# Side-chain swaps in a nanobody against a universal stress protein

The target was a nucleotide-binding universal stress protein of the UspA family, from Nakamurella.

Target sequence: MNDPRTDVGQILVAVDGSPASLEALRHAHRMATLLGDELVAVTAWQPFRRLVLPPPTAHPQEAAEQLLAASVIEAFRGQVTPLVRTMVVEGDPADCLVKLSRDADLLVVGSRGHSGLAGAVLGSVSAHCAAHAHCSVLVVHAPPGAAAAEDAEAAVESPDPAERIVVTY

Starting nanobody (the binder, numbered sequentially along its chain): EVQLVESGGGLVQTGDSLRLSCAASGSSSSILFAAWFRQAPGKQRELVARVLPFDKTKYADFAKVRFTISRDTAKQTVYLQMSSLRPEDTAVYYCAVFIGLNPYWGQGTQVTVSS

Predicted complex (target, then binder):
Amino acid sequence: MNDPRTDVGQILVAVDGSPASLEALRHAHRMATLLGDELVAVTAWQPFRRLVLPPPTAHPQEAAEQLLAASVIEAFRGQVTPLVRTMVVEGDPADCLVKLSRDADLLVVGSRGHSGLAGAVLGSVSAHCAAHAHCSVLVVHAPPGAAAAEDAEAAVESPDPAERIVVTY
Amino acid sequence: EVQLVESGGGLVQTGDSLRLSCAASGSSSSILFAAWFRQAPGKQRELVARVLPFDKTKYADFAKVRFTISRDTAKQTVYLQMSSLRPEDTAVYYCAVFIGLNPYWGQGTQVTVSS
């Protein structure tokens, strides 16, 4: 026996609600379907770090769960919602994703984070995952038009909408 | 434009071996992920095997003992080595590859296994 990979594999996708993370989710689903892997969508959340004025009514974990559910619906709007296992985890997003990557065949992340509910951020997270994950990492850019509409001050990106950066280890 | 050329199919007898090849051309980027699918008459297309970077492989149950997926990155070519072929392996075999995030499909190569 020379092939230890005989069971269902996992593709892990990090979701923070940003256009890049939604595009990452769409691509991760296409890849999971083609490659015969399970798709697991993950959002990390952190407890409040310091005392502030009266906190929001939603607990950070509940906000992350709602963000993740809404993200799946939005990513597949107008389609039969695919089977996607969802998971929220407490902790620093970068550290959590690196830890989870030990059990994944592939980690998919957006190239840039976006202010999301529950404080999930993917910007520096994608860089950290690319450096430290225990599996291959794919970095997905948002399409120029959609990203610009949701991020009014988005930086000018390459005009080539077909450019997507793939990072592997 | 990316082009995939599948070859190596044909008519063989039960117990024979075949090696399918899928060669990619028309791209400066390497194949990162690849898969073989098959579709028998009247059946749904099904995954046979796939390979991710660092030779992380997965096989369908029917294939995990008898088939081996591999690739040669220098030749931009993906292989499926099939051994101990059976009549139920008769199908059109399709190569699929990822260059970047985009999948590309071959046109298929027929494998027919007679008893």

All structures and changes in binding described here came from computation, not from experiment.

## 1. T57E/Y59T/F98L

The first mutant altered the binder's T57 and Y59 in CDR2 and F98 in CDR3. The starting nanobody could not be placed reliably on the target, so these residues had no known partners. Predicted binding was reduced. The mutant's placement was also uncertain, leaving no contacts to explain the drop, and the starting design remained the parent sequence.

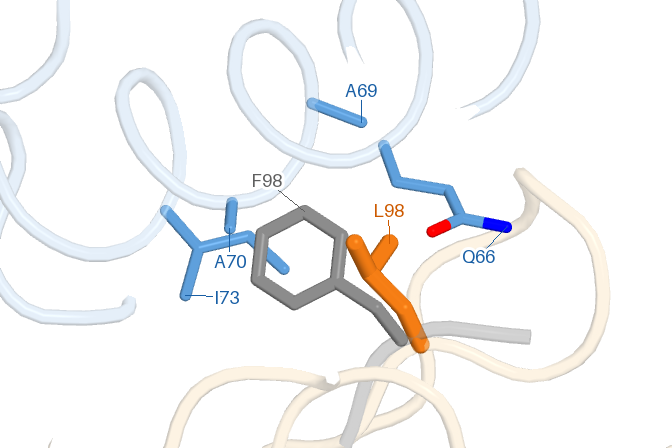
F98L near target Q66, A69, A70 and I73, with the starting binder overlaid on the mutant's pose (old side chain gray, new one orange, target residues blue). Here and below, any dashes link polar atoms that lie close in one sampled model; a bond that most other predictions lack is treated as absent in the text.

## 2. S30P/K58R

These swaps fell in CDR1 and CDR2, again at residues without known partners. The mutant was a far better predicted binder and became the parent sequence. It had a defined pose, with R58 lying against target V8 and G9, while P30 made no lasting contact. Arginine's broad, flat tip may have suited that loop, although proline could also have helped by stiffening CDR1.

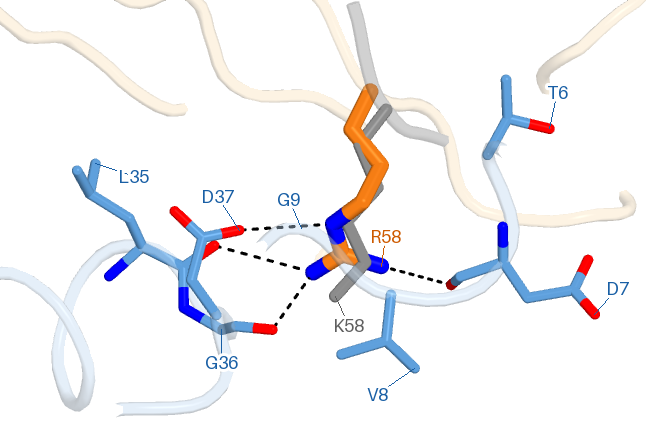
K58R beside target V8, G9, L35, G36 and D37.

## 3. G100L/L101Y/P103S

In CDR3, G100 had no consistent partner, L101 rested on target H27 and made a backbone hydrogen bond to target R30, and P103 leaned on that same arginine. By the model, the mutant was much less likely to bind, and it was discarded. It lost its defined pose. Added bulk at 100 and 101, or the loss of glycine's flexibility and proline's rigidity, may have spoiled the loop's fit to the target helix.

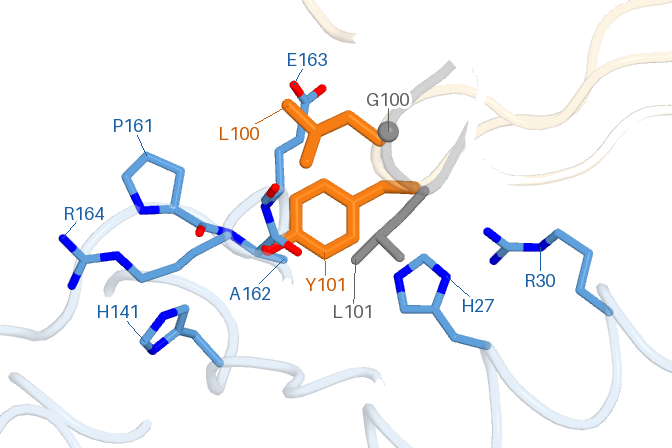
G100L and L101Y near target H27, R30 and E163, with the mutant overlaid on the parent's pose.

## 4. F54D/R58Y

In the parent's CDR2, F54 grazed target S136 and R58 lay against target V8 and G9. Predicted binding fell sharply, so neither swap was kept. The mutant could not be placed with confidence. Both swaps made CDR2 less positive near the target's acidic D37 and D105, a possible cause, but their effects could not be separated.

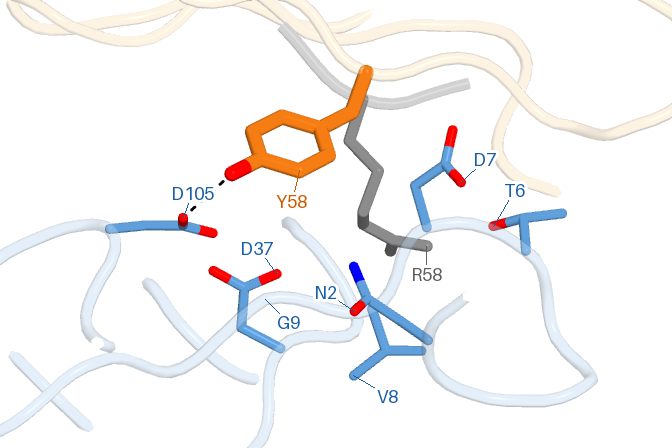
R58Y among target D7, V8, G9, D37 and D105.

## 5. P103A

This single swap replaced the CDR3 proline that leaned on target R30. The result was a poorer predicted binder, and the proline stayed. A103 only brushed target L34, and binder F98 lost its own contact with target R30. A methyl group probably offered too little surface to hold this part of the loop against the helix.

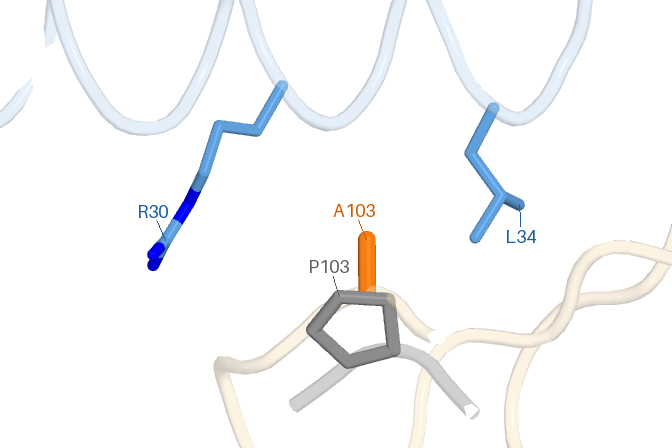
P103A next to target R30 and L34.

## 6. L52F/F54D/R58Y

In CDR2, L52 rested on target D105, F54 lightly touched target S136, and R58 met target V8 and G9. The mutant was far less likely to bind, by the model, and the parent sequence stood. Again no reliable pose emerged. Phenylalanine at 52 thus did not rescue the pair of swaps from mutant 4.

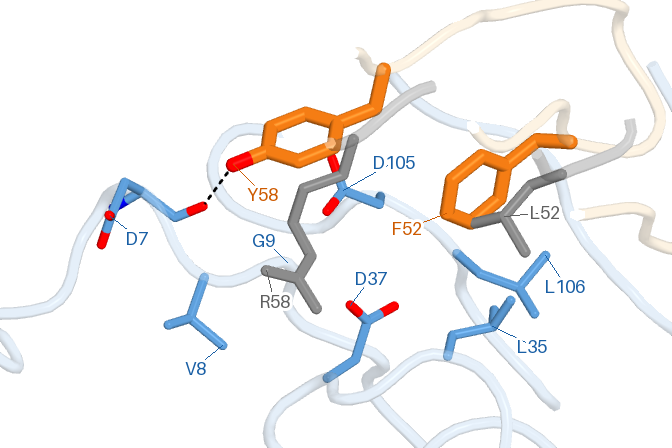
L52F and R58Y near target V8, G9, L35, D105 and L106.

## 7. P53I

The binder's P53, in CDR2, made only glancing contact with target S136. Predicted binding improved, and the swap entered the parent sequence. I53 settled against V167 in the target's C-terminal tail. Its branched hydrocarbon side chain probably reached nonpolar surface that the compact proline ring had missed here.

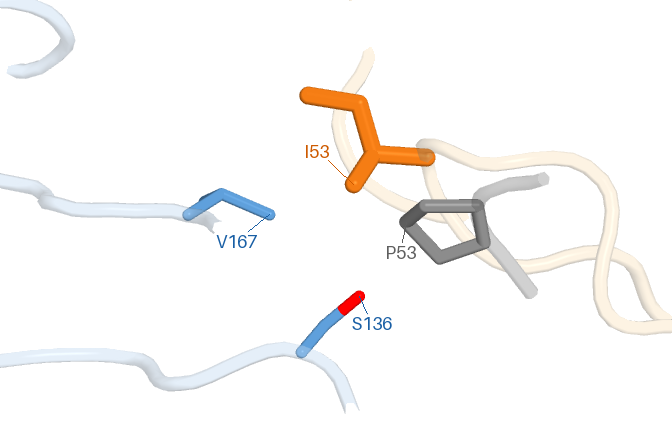
P53I with target S136 and V167.

## 8. P30V/A35I/I53V

In CDR1, P30 had no steady partner and A35 just reached target L35; in CDR2, I53 sat on target V167. Predicted binding was essentially unchanged, and the parent sequence was retained. V30 also lacked a partner, I35 pressed on target L34 and L35, and V53 met target I165 instead of V167. Binder L52 gained contact with target L35. Gains and losses may have cancelled, and proline at 30 appeared dispensable in this combination.

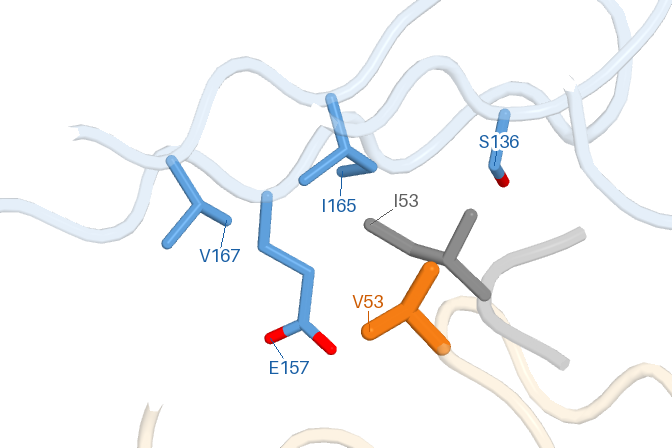
I53V near target S136, I165 and V167.

## 9. L52F/F54D/P103I

The binder's L52 touched target D105, F54 now lay along target V167, T168 and Y169, and P103 leaned on target R30. This mutant was a better predicted binder and became the parent sequence.

The pose shifted. F52 spanned target L35, D105 and L106, D54 hydrogen-bonded to target S136 while touching Y169, and I103 covered target L34. In CDR1, L32 gained target L106 and L138, and F33 traded target L106 for L34. Binder K56 lost its salt bridge to target D105, and R58 left target G9.

Fuller coverage of the target's leucines probably outweighed those losses, though no swap could be credited alone. Since L52F and F54D had both appeared in mutant 6, R58Y became the likelier cause of that setback, although positions 53 and 103 also differed.

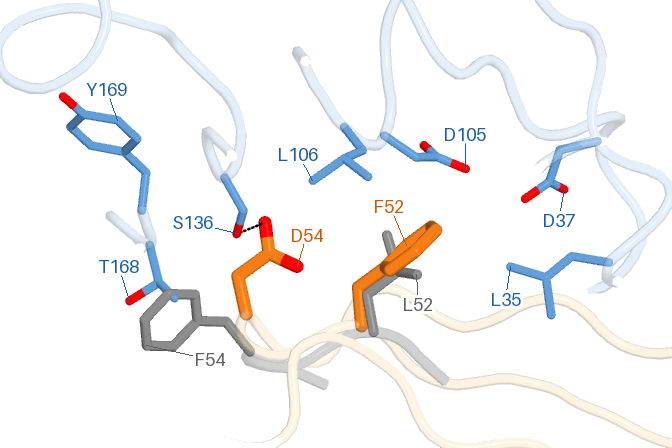
L52F and F54D among target L35, D105, L106, S136 and Y169.

## 10. F98L

The CDR3 residue F98 lay against target M31 and L138. With leucine in its place, predicted binding was reduced, and the swap was dropped. L98 scarcely reached M31 and no longer met L138. Leucine was still hydrophobic, but it apparently lacked the reach and breadth of the aromatic ring.

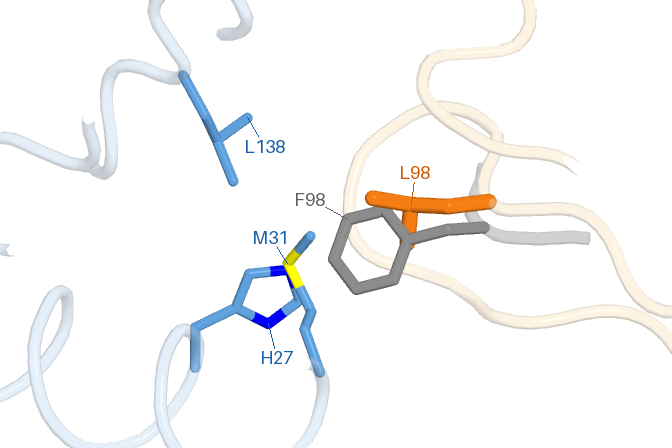
F98L facing target H27, M31 and L138.

## 11. P30S/F52L/L101I

The binder's P30 had no regular partner, F52 covered target L35, D105 and L106, and L101 touched target H27 and L138 while its backbone bonded to target R30. The model rated this mutant less likely to bind, so it was set aside.

In a shifted pose, S30 remained free, L52 kept only target D105, and I101 touched target H27, P161 and I165 without the hydrogen bond. Binder L32 left target L106 and L138, and F33 left target L34. New contacts, including a salt bridge from R58 to target D105, seemingly did not repay the lost leucine packing.

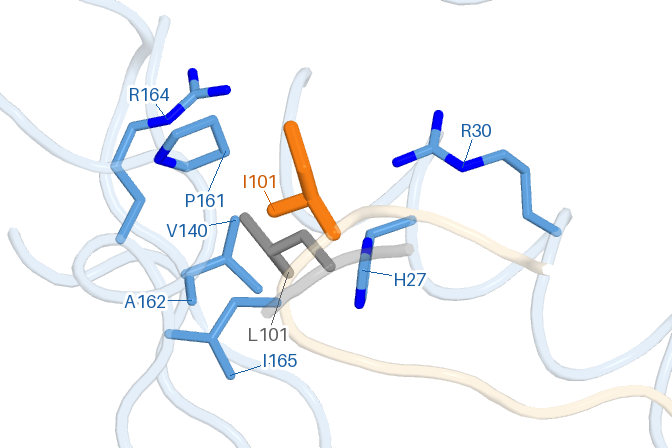
L101I near target H27, R30, P161 and I165.

## 12. F52L/D54E

In the parent, F52 spanned target L35, D105 and L106, and D54 touched target Y169 and hydrogen-bonded to S136. The mutant was a much poorer predicted binder and was not kept.

L52 again held only target D105, and E54 retained Y169 but lost the hydrogen bond. The pose moved, costing L32 and F33 the same contacts as in mutant 11, although F33 and F98 found other target leucines. Glutamate kept the charge, but its extra methylene may have carried the carboxylate past the serine, compounding the loss of the ring at 52.

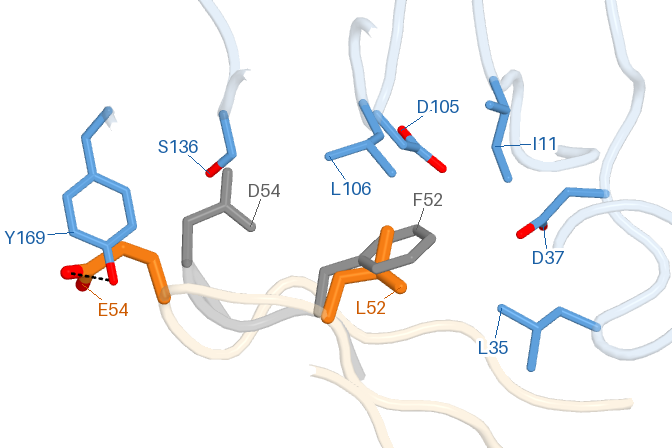
F52L and D54E near target L35, D105, L106, S136 and Y169.

## 13. F33V/I103F

The binder's F33, in CDR1, contacted target M31, L34 and L35, and I103, in CDR3, rested on L34. Predicted binding stayed about level, and the parent sequence was kept. V33 held target M31 and L35, while F103 covered L34. Binder F98 exchanged target L138 for L34, F37 lost target L34, and F52 lost target L35. The larger residue at 103 may have offset the smaller one at 33.

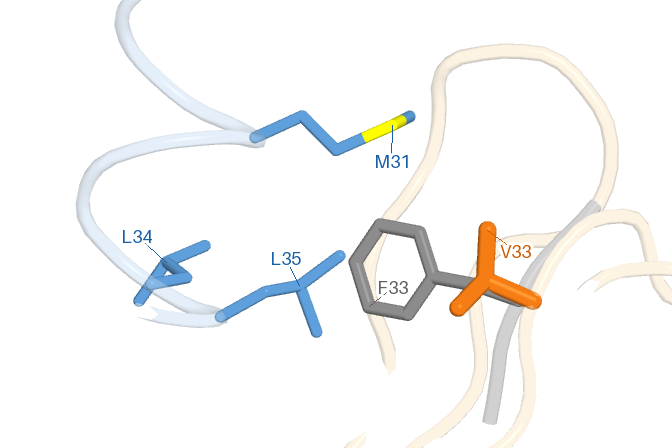
F33V against target M31, L34 and L35.

## 14. R50L/Y59G

In CDR2, R50 lay on target L35 and formed salt bridges with target D37 and D105, whereas Y59 had no persistent contact. Predicted binding was greatly reduced, and both swaps were rejected.

L50 still touched target L35 but could not pair with the aspartates, and G59 remained unengaged. As the pose shifted, F52 lost target L106, D54 its bond to target S136, and K56 target D105, although R58 formed a salt bridge there. Losing R50's charge was the likeliest cause, but glycine may also have loosened the binder's strand.

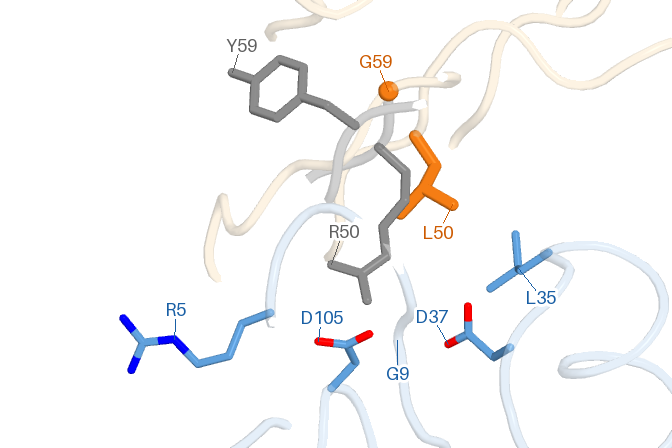
R50L and Y59G with target L35, D37 and D105.

## 15. F52L/I53P/I103V

The binder's F52 covered target L35, D105 and L106, I53 now only skimmed target S136, and I103 sat on target L34. This mutant was a poorer predicted binder, so the parent sequence stood.

L52 kept only target D105, P53 met target V167 and Y169, and V103 stayed on target L34. The pose shifted: L32 left target L106 and L138, F33 moved onto them from L34, and F98 gained L34. Every mutant carrying F52L displaced L32 in this way, suggesting that the ring helped set the pose, though the swap was never tested alone.

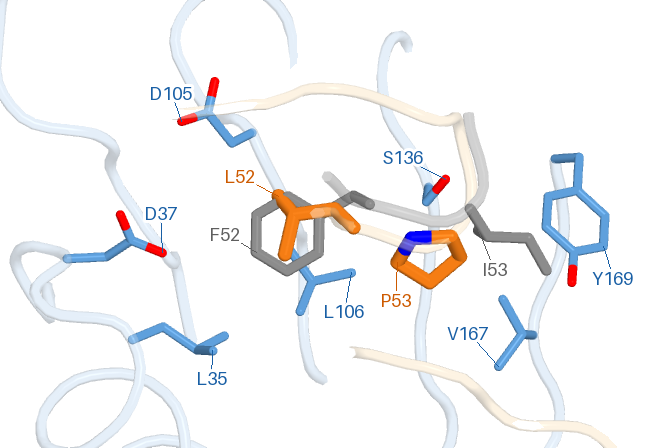
F52L and I53P near target L35, D105, L106, V167 and Y169.

## What the predictions favored

The best design was mutant 9, carrying S30P/L52F/P53I/F54D/K58R/P103I. It was a far better predicted binder than the starting nanobody, with a confidently modelled interface.

Final sequence: EVQLVESGGGLVQTGDSLRLSCAASGSSSPILFAAWFRQAPGKQRELVARVFIDDKTRYADFAKVRFTISRDTAKQTVYLQMSSLRPEDTAVYYCAVFIGLNIYWGQGTQVTVSS

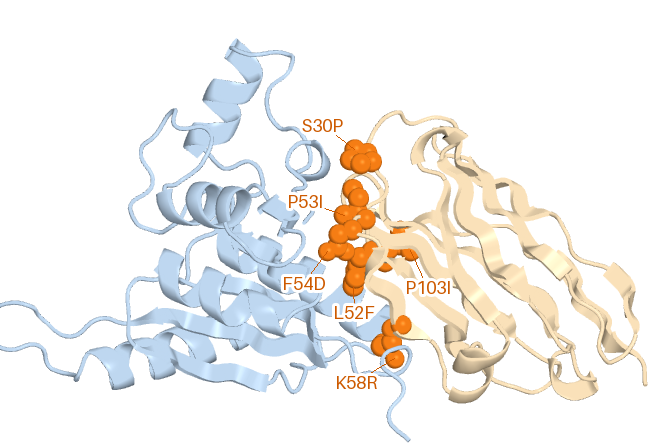
The final complex, with the target pale blue, the binder pale orange and side chains that differ from the start shown as orange spheres.

The predictions favored broad hydrophobic coverage of target M31, L34, L35, L106 and L138. The binder supplied it through L32, F33, F52, F98, L101 and I103, helped by framework F37 and W105. Phenylalanine was preferred to leucine at 98 and probably at 52. Position 103 accepted isoleucine or, alongside V33, phenylalanine. Isoleucine improved on proline at 53, although its contact with the target's tail did not persist.

Around that patch, the model favored matched polar groups. Binder R50 paired with target D37 and D105, and R58 paired with D37 while hydrogen-bonding to the backbone of target L35 and G36. The short D54 side chain bonded to target S136, and the backbones of G100 and L101 bonded to target E163 and R30, respectively.

The clearest swaps to avoid were those that trimmed side chains, to leucine at 98 or alanine at 103. Removing either arginine, shrinking F52, lengthening D54 or enlarging G100 and L101 also accompanied weaker predicted binding, though always alongside other swaps.